Editing a minibinder against an MmcQ/YjbR family protein

The target is an MmcQ/YjbR family DNA-binding protein from Bacillota.

Target sequence: MTRREFEKHILETYGIEPDFPWQDKSNAVFRHPLGKKWFALVMDIPKSRLGEKDESVVDVVNLKCPPSLVSSFCQDNGIYHAYHMNKANWISVVLADADEDEIKTLTDISFNLTIKKLAKNKIENENKGTL

Starting binder sequence: DEEIDEIEAALRTLEGRSTAGKIRILRALLRALEGSKEDSPEKRRLKRRIEELLFRAYEEMRRERQ

Co-folded model of the target and the binder:
């Protein structure tokens, strides 16, 4: 999918418009309206930053990912260990190369992780319930 | 059990996805469980559920391509 299609998907699904915290406005941050947690960061980078020999510039989205799933998702086409973000719990997804429904599912996973982080910590401290 | 919680949460995001998209996610979740060294009744049950979902998704894909 294109970057434009991805940003439209975020708006249609979550009602969230991007922030541009950097001067050049090329990198787009998507964050929760109630919190300040980022769940998606769209960047244009040379593909060589992902470990490829290709220097062509591609659009990537950085998404938060459950640590136990990072290695498995990175086996799929267009999905890489994170550029710019913590590799233990983020991934970089090439929007043009990865499967469109996989992109959308991984975005939902990131969105849910960044909402529930504080609530899960409170529950674990007070209860021993399974989540 | 964190792995189980993470996989179950991912399964809930599959609703409404294309059949091909479901297969990709289900295969990734199955890979994660098969790479886990911890063995438990809950993990075996979850693996069988993912395998069943994957089987049904392959059947659905066959029908879509007729």
């Amino acid at each position: 999918m294109t970057r434009r299609e991805f940003e439209k998907h975020i708006l249609e699904t979550y009602g969230i418009e991007p922030d541009f915290p950097w001067q050049d406005k090329s990198n787009a941050v998507f964050r929760h309206p109630l919190g300040k947690k980022w769940f998606a960061l769209v960047m244009d980078i040379p593909k060589s930053r992902l470990g490829e020999k290709d220097e062509s510039v591609v659009d990537v989205v950085n998404l938060k990912c459950p640590p136990s799933l990072v290695s498995s998702f990175c086996q799929d086409n267009g999905i890489y260990h994170a550029y710019h973000m913590n590799k233990a719990n983020w991934i970089s997804v090439v929007l043009a190369d990865a499967d469109e429904d996989e992109i959308k599912t991984l975005t939902d996973i990131s969105f849910n992780l960044t909402i529930k982080k504080l609530a899960k910590n409170k529950i674990e401290n007070e209860n021993k319930g399974t989540l | 059990d964190e792995e189980i919680d993470e996989i179950e949460a991912a399964l809930r995001t599959l609703e409404g996805r294309s059949t091909a998209g479901k297969i990709r996610i289900l295969r990734a979740l199955l890979r994660a469980l098969e790479g886990s060294k911890e063995d438990s009744p809950e993990k075996r049950r979850l693996k069988r559920r993912i395998e069943e979902l994957l089987f049904r998704a392959y059947e659905e894909m066959r029908r879509e391509r007729q």

All structures and effects of edits described here come from computational prediction, and none is measured.

Q: The starting binder is our first working design. Does the edit E6Y push its affinity up or down?

A: Down, by prediction. Binder Glu6, in the first helix, rests against target Pro66 and hydrogen-bonds to target Ser68, including its backbone. Tyrosine keeps the proline contact and reaches target Leu113, but loses those bonds, which probably matter more.

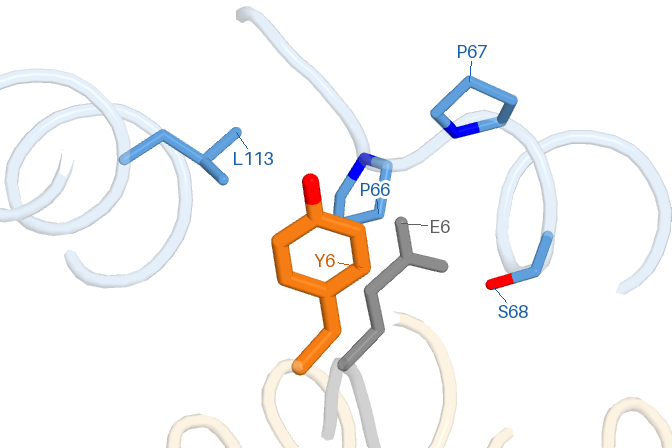
E6Y near target Pro66, Ser68 and Leu113, with the old side chain gray, the new one orange and target residues blue. These views use one predicted model apiece and draw its polar contacts as dashes; some don't hold up in repeat predictions, and the text doesn't count them.

Q: Would E3Q with R31Y count as affinity maturation?

A: No, predicted affinity erodes sharply. Binder Glu3 originally touches target Ser68, while binder Arg31, in the second helix, hydrogen-bonds to target Ser72 and forms a salt bridge with Asp76. The edited binder cannot be placed reliably, and neither edit can be blamed alone.

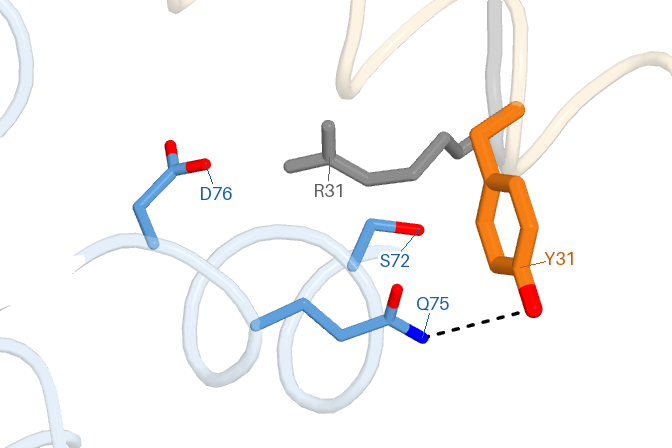
R31Y beside target Ser72, Gln75 and Asp76.

Q: Which label fits T13V with A20N: beneficial, detrimental or neutral?

A: Beneficial, with a large predicted gain. In the binder's first helix, Val13 keeps threonine's contacts with target Asp108 and Ile109 and adds Asn112. In its second helix, Asn20 hydrogen-bonds to target Asp99 and Asp101, where alanine has no lasting contact. Valine plausibly suits the nonpolar isoleucine, and an amide can donate hydrogen bonds to carboxylates, but this trial cannot divide the credit. Both edits enter the working design.

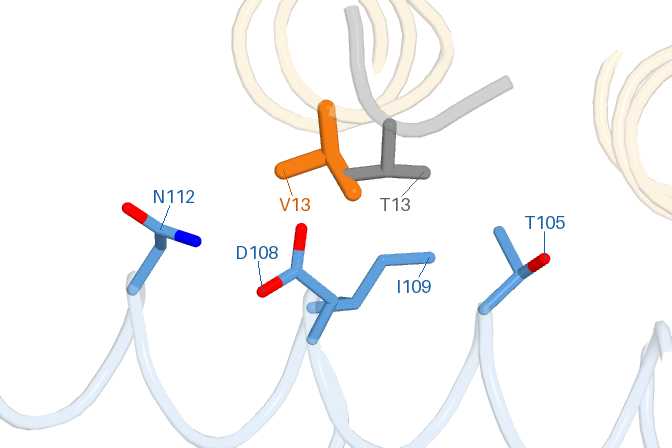
T13V beside target Asp108, Ile109 and Asn112.

Q: In your opinion, do E6L and G21R together raise or lower affinity?

A: They lower it greatly in the prediction, leaving no dependable bound arrangement. Leucine cannot reproduce binder Glu6's hydrogen bonds, and arginine may be too bulky where binder Gly21 grazes target Asp101 and Thr105. Either could be responsible.

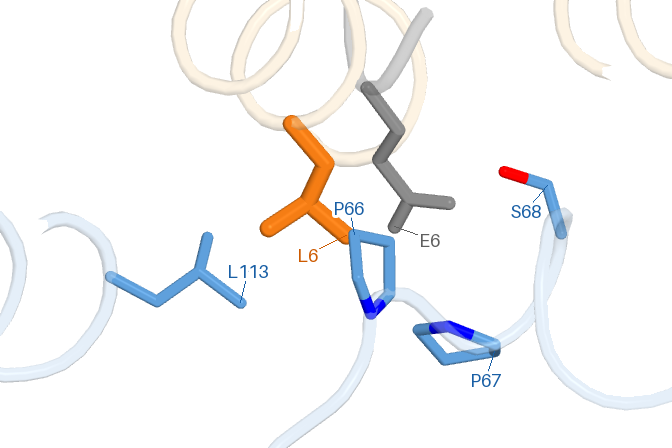
E6L near target Pro66, Pro67 and Ser68.

Q: Is N20G an affinity-maturing edit?

A: No, it erodes modelled affinity. Glycine gives up binder Asn20's hydrogen bonds to target Asp99 and Asp101. This suggests that the amide is useful, although glycine may also loosen the helix.

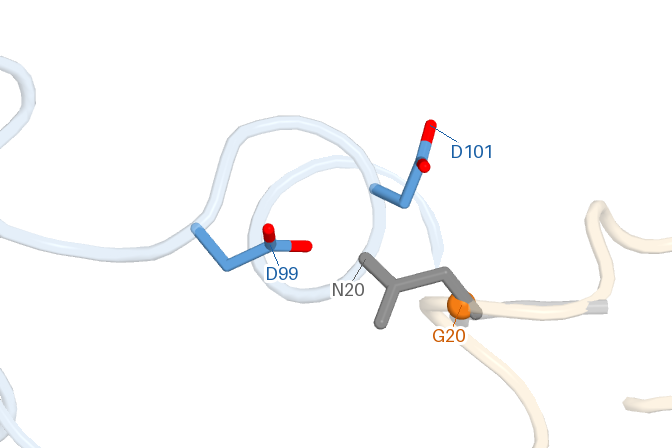
N20G beside target Asp99 and Asp101.

Q: Would you call L14K with N20D beneficial, detrimental or neutral?

A: Detrimental, by a wide computed margin. Binder Leu14 only brushes target Thr105, and lysine finds no stable partner. Binder Asp20 loses asparagine's bonds to target Asp99 and Asp101, and its negative charge probably repels them. New contacts elsewhere, including binder Ala10 against target Ile109, do not compensate. Each edit's share of the loss is unknown.

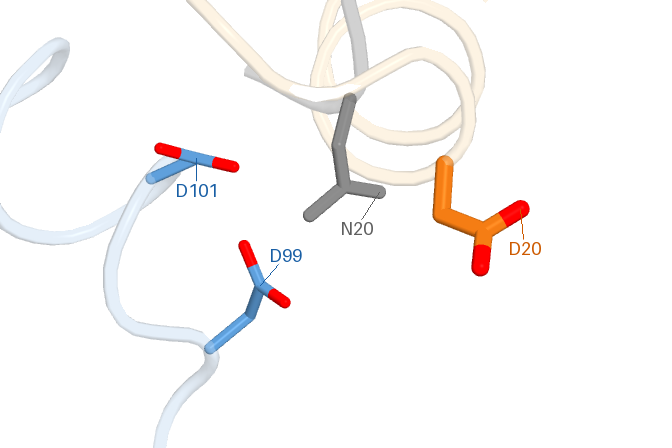
N20D beside target Asp99 and Asp101.

Q: Which way do V13Y and R31H together move affinity?

A: Far down, as predicted without any trustworthy placement of the binder. Tyrosine may crowd valine's spot against target Asp108 and Ile109. Histidine, shorter than arginine and mostly uncharged, is unlikely to preserve the salt bridge to target Asp76.

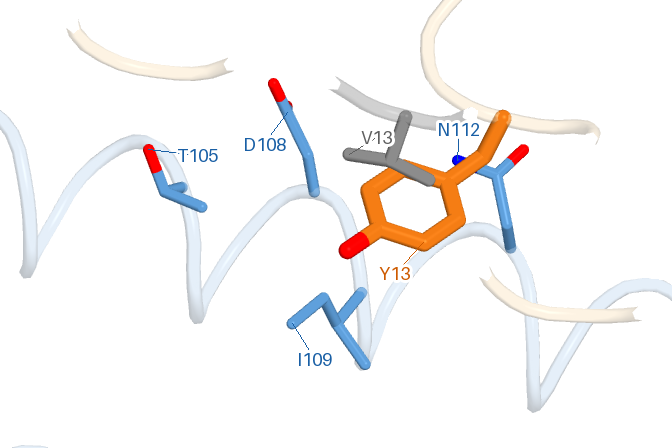
V13Y near target Asp108, Ile109 and Asn112.

Q: Does combining N20S and A32I mature affinity?

A: No, expected affinity drops steeply, and the binder's position becomes uncertain. Serine may be too short to span target Asp99 and Asp101 as asparagine does. Isoleucine adds bulk where binder Ala32 lightly meets target Ser68, Leu69 and Ser72, perhaps more than fits.

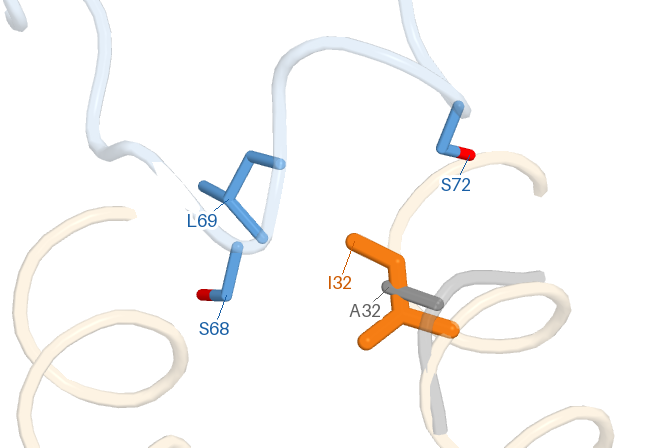
A32I beside target Ser68, Leu69 and Ser72.

Q: Is E3A with E6R best labelled beneficial, detrimental or neutral?

A: Strongly detrimental, according to the prediction. Both binder glutamates that meet target Ser68 disappear, and position 6 reverses its charge. Losing Glu6's hydrogen bonds is a plausible cause, but there is no reliable complex in which to check.

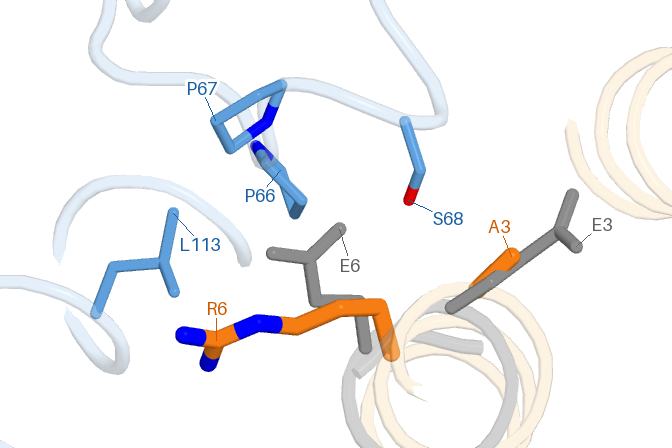
E6R and E3A near target Pro66, Pro67 and Ser68.

Q: Do you expect E6I with I7V to send affinity up or down?

A: Down, with a large predicted loss. Binder Ile6 lies against target Pro66 and Leu69 without bonding to Ser68, and binder Val7 loses isoleucine's faint contact with target Leu69. The effects are entangled, but nonpolar contact at position 6 again seems a poor substitute for hydrogen bonds.

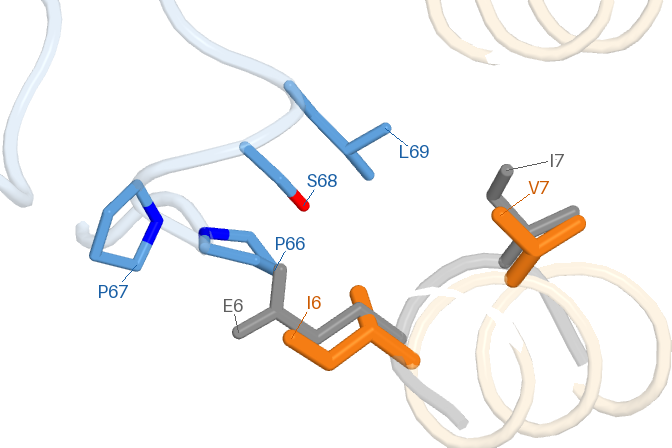
E6I and I7V near target Pro66, Ser68 and Leu69.

Q: Would G21A be considered affinity-maturing?

A: Yes, predicted affinity improves. Binder Gly21 scarcely reaches target Asp101 and Thr105, whereas alanine settles against Asp101. Its methyl group may fill a small gap, and alanine also favors a helix more than glycine does. G21A joins the working design.

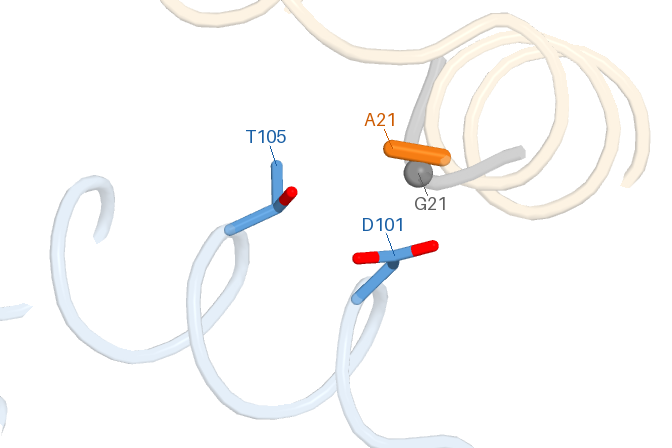
G21A beside target Asp101 and Thr105.

Q: Which describes I25F: beneficial, detrimental or neutral?

A: Detrimental, and heavily so in the computation. Binder Ile25, in the second helix, sits against target Phe73 and Thr105. Phenylalanine keeps these and adds target Leu106 and Ile109. Meanwhile, binder Arg24 gains a salt bridge to target Glu102, and binder Arg17 loses contact with target Thr105. The contacts do not explain so large a loss, though the ring may strain the fit.

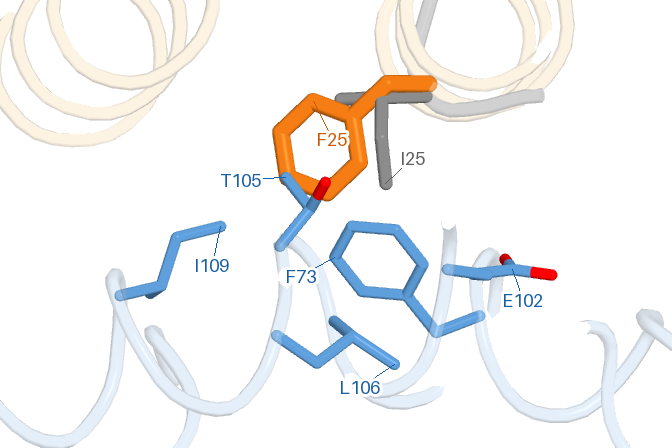
I25F among target Phe73, Thr105, Leu106 and Ile109.

Q: Does R24M push affinity up or down?

A: Neither direction, the prediction suggests. In the binder's second helix, methionine retains arginine's contacts with target Asp99 and Glu102 but loses the salt bridge to Asp99, which therefore seems dispensable. Binder Ala21 also parts from target Asp101, so that contact may not fully explain alanine's benefit. The working design keeps Arg24.

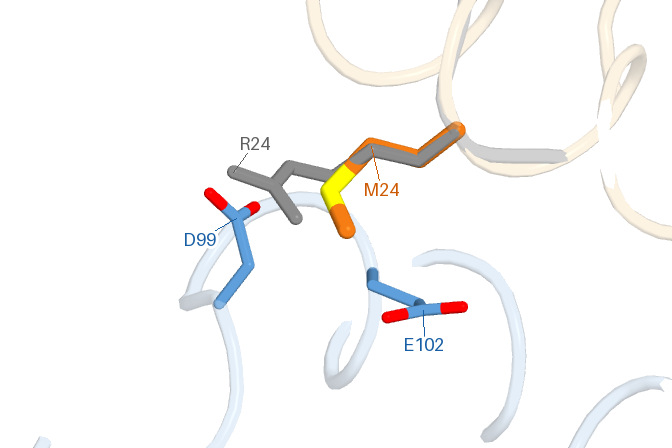
R24M beside target Asp99 and Glu102.

Q: Would R31Q qualify as affinity maturation?

A: No, computed affinity declines. Binder Arg31 hydrogen-bonds to the side chain and backbone of target Ser72, touches Gln75 and pairs with Asp76. Glutamine merely rests against Ser72. Binder Ala28 gains contact with that serine, while binder Arg17 loses target Thr105. Arginine's reach and charge appear to matter at position 31.

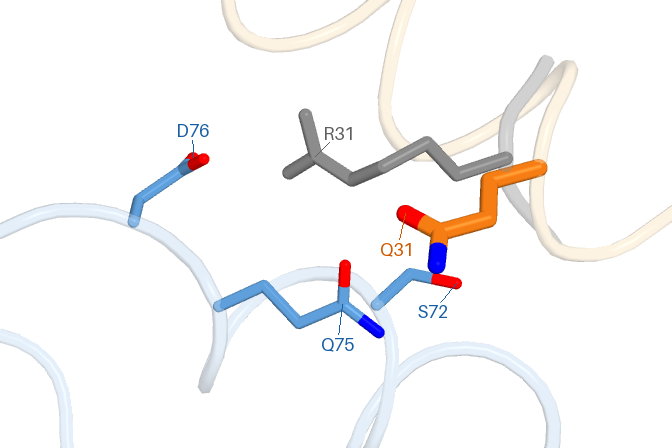
R31Q beside target Ser72, Gln75 and Asp76.

Q: Are R31L and A32I together beneficial, detrimental or neutral?

A: Severely detrimental in the prediction, with no convincing bound structure. Leucine cannot supply arginine's polar bonds to target Ser72 and Asp76, and isoleucine may crowd the target near Leu69. A32I is not tested alone, so its part remains uncertain.

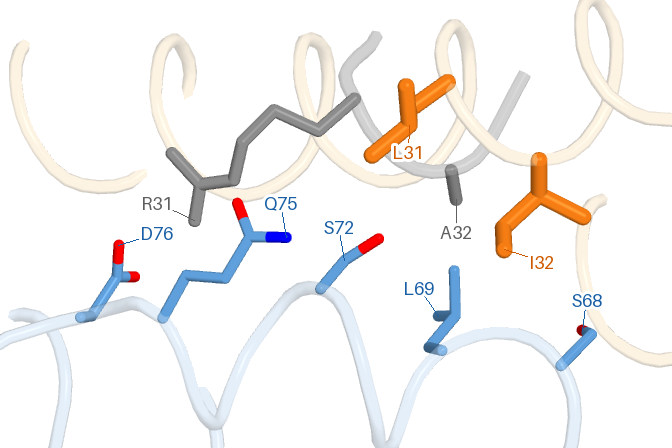
R31L and A32I near target Leu69, Ser72 and Asp76.

Q: Does affinity rise or fall with E2R and A10V?

A: Neither, as modelled. Binder position 2 makes no lasting target contact with either side chain. Binder Val10 firms up alanine's light touch on target Ile109, while binder Arg17 loses target Thr105. These shifts may cancel or simply be minor, and neither edit is kept.

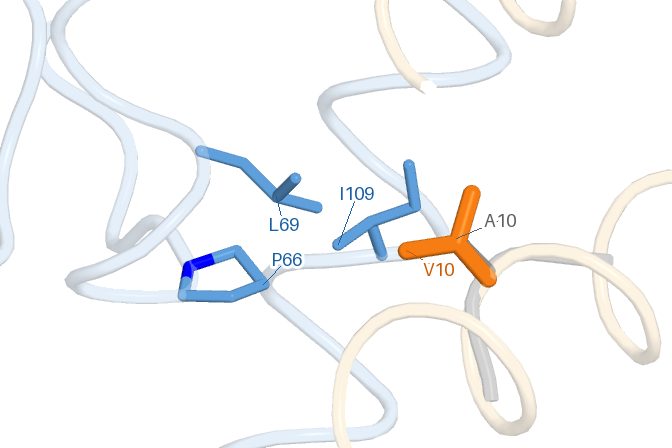
A10V near target Pro66, Leu69 and Ile109.

Q: Is A9F with R24M an affinity-maturing combination?

A: No, predicted affinity stays about flat. Unlike alanine, binder Phe9 reaches from the first helix to target Ile109, Asn112, Leu113 and Leu118. Binder Met24 keeps only target Glu102. Since R24M alone is roughly neutral, the ring seems to add little despite its contacts. The working design is unchanged.

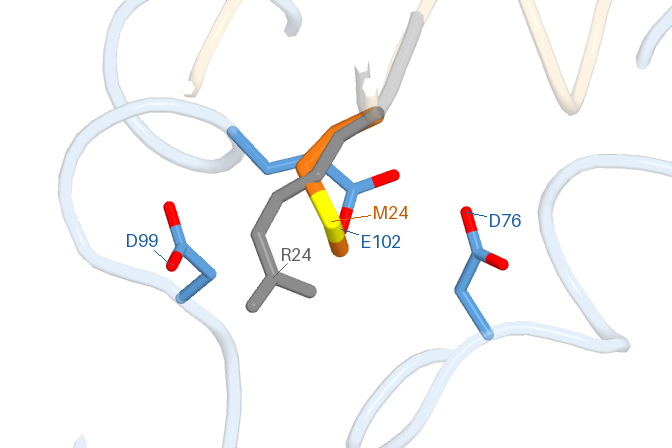
R24M near target Asp76, Asp99 and Glu102.

Q: How would you label E2R with R24M: beneficial, detrimental or neutral?

A: Neutral, by prediction. Binder Arg2 now reaches target Pro67, while the salt bridge to target Asp99 and binder Ala21's contact with target Asp101 are lost again. Both edited positions appear tolerant, and neither edit is carried forward.

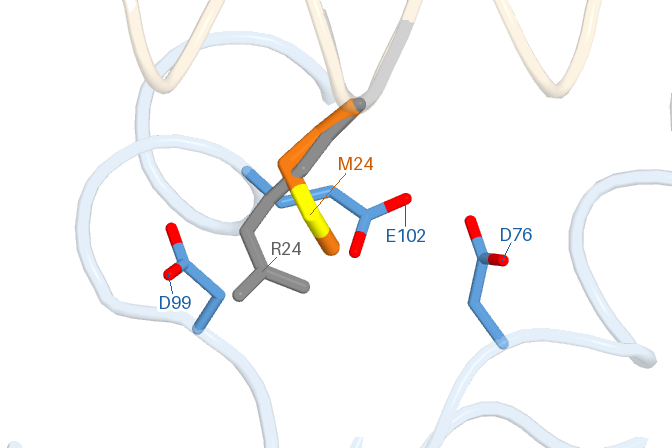
R24M with target Asp76, Asp99 and Glu102.

Q: What is your view of E3L with R17H: does affinity go up or down?

A: Neither way, it seems from the prediction. Binder Leu3 touches target Ser68 as glutamate does. In the binder's loop, His17 stays against target Thr105 and Asp108, trading arginine's salt bridge to Asp108 for hydrogen bonds to both, perhaps an even exchange. Binder Val13 and Ile25 pick up target Asn112 and Leu106, respectively. Neither edit is kept.

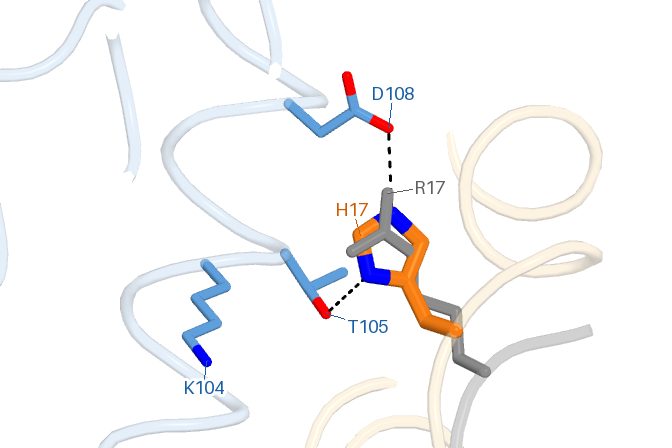
R17H beside target Lys104, Thr105 and Asp108.

The best design overall carries T13V, A20N and G21A, and is predicted to bind far better than the start.

Final binder sequence: DEEIDEIEAALRVLEGRSTNAKIRILRALLRALEGSKEDSPEKRRLKRRIEELLFRAYEEMRRERQ

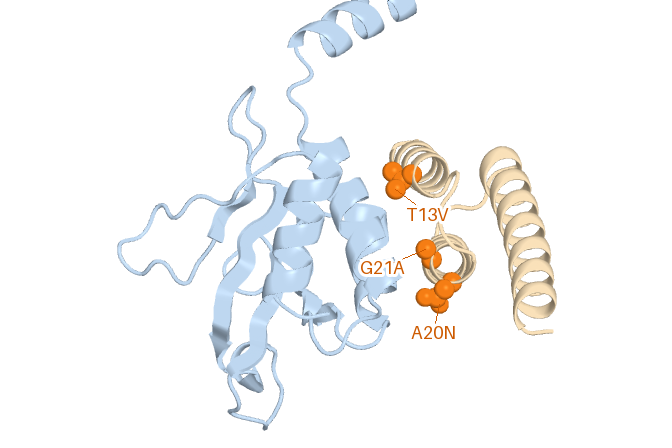
The final complex, with the target pale blue, the binder pale orange and side chains that differ from the start as orange spheres.

The predictions favor a binder with well-matched polar side chains: Glu6 accepting hydrogen bonds from target Ser68, Asn20 donating them to target Asp99 and Asp101, and Arg31 reaching target Ser72 and Asp76. Alongside these, they favor modest nonpolar residues, with binder Ala21 by target Asp101, binder Ile25 against target Phe73 and Thr105, and binder Val13 by target Ile109, although valine's own contribution is not isolated.

Binder positions 2, 3, 9, 10, 17 and 24 each accept a substitution with little predicted change, so extra contacts do not guarantee a gain. The predictions argue against replacing binder Glu6, Asn20 or Arg31, and against enlarging Ile25 to phenylalanine. Less certainly, because the evidence comes from paired edits, they also discourage a negative charge at binder position 20 and bulky side chains at 13, 21 and 32.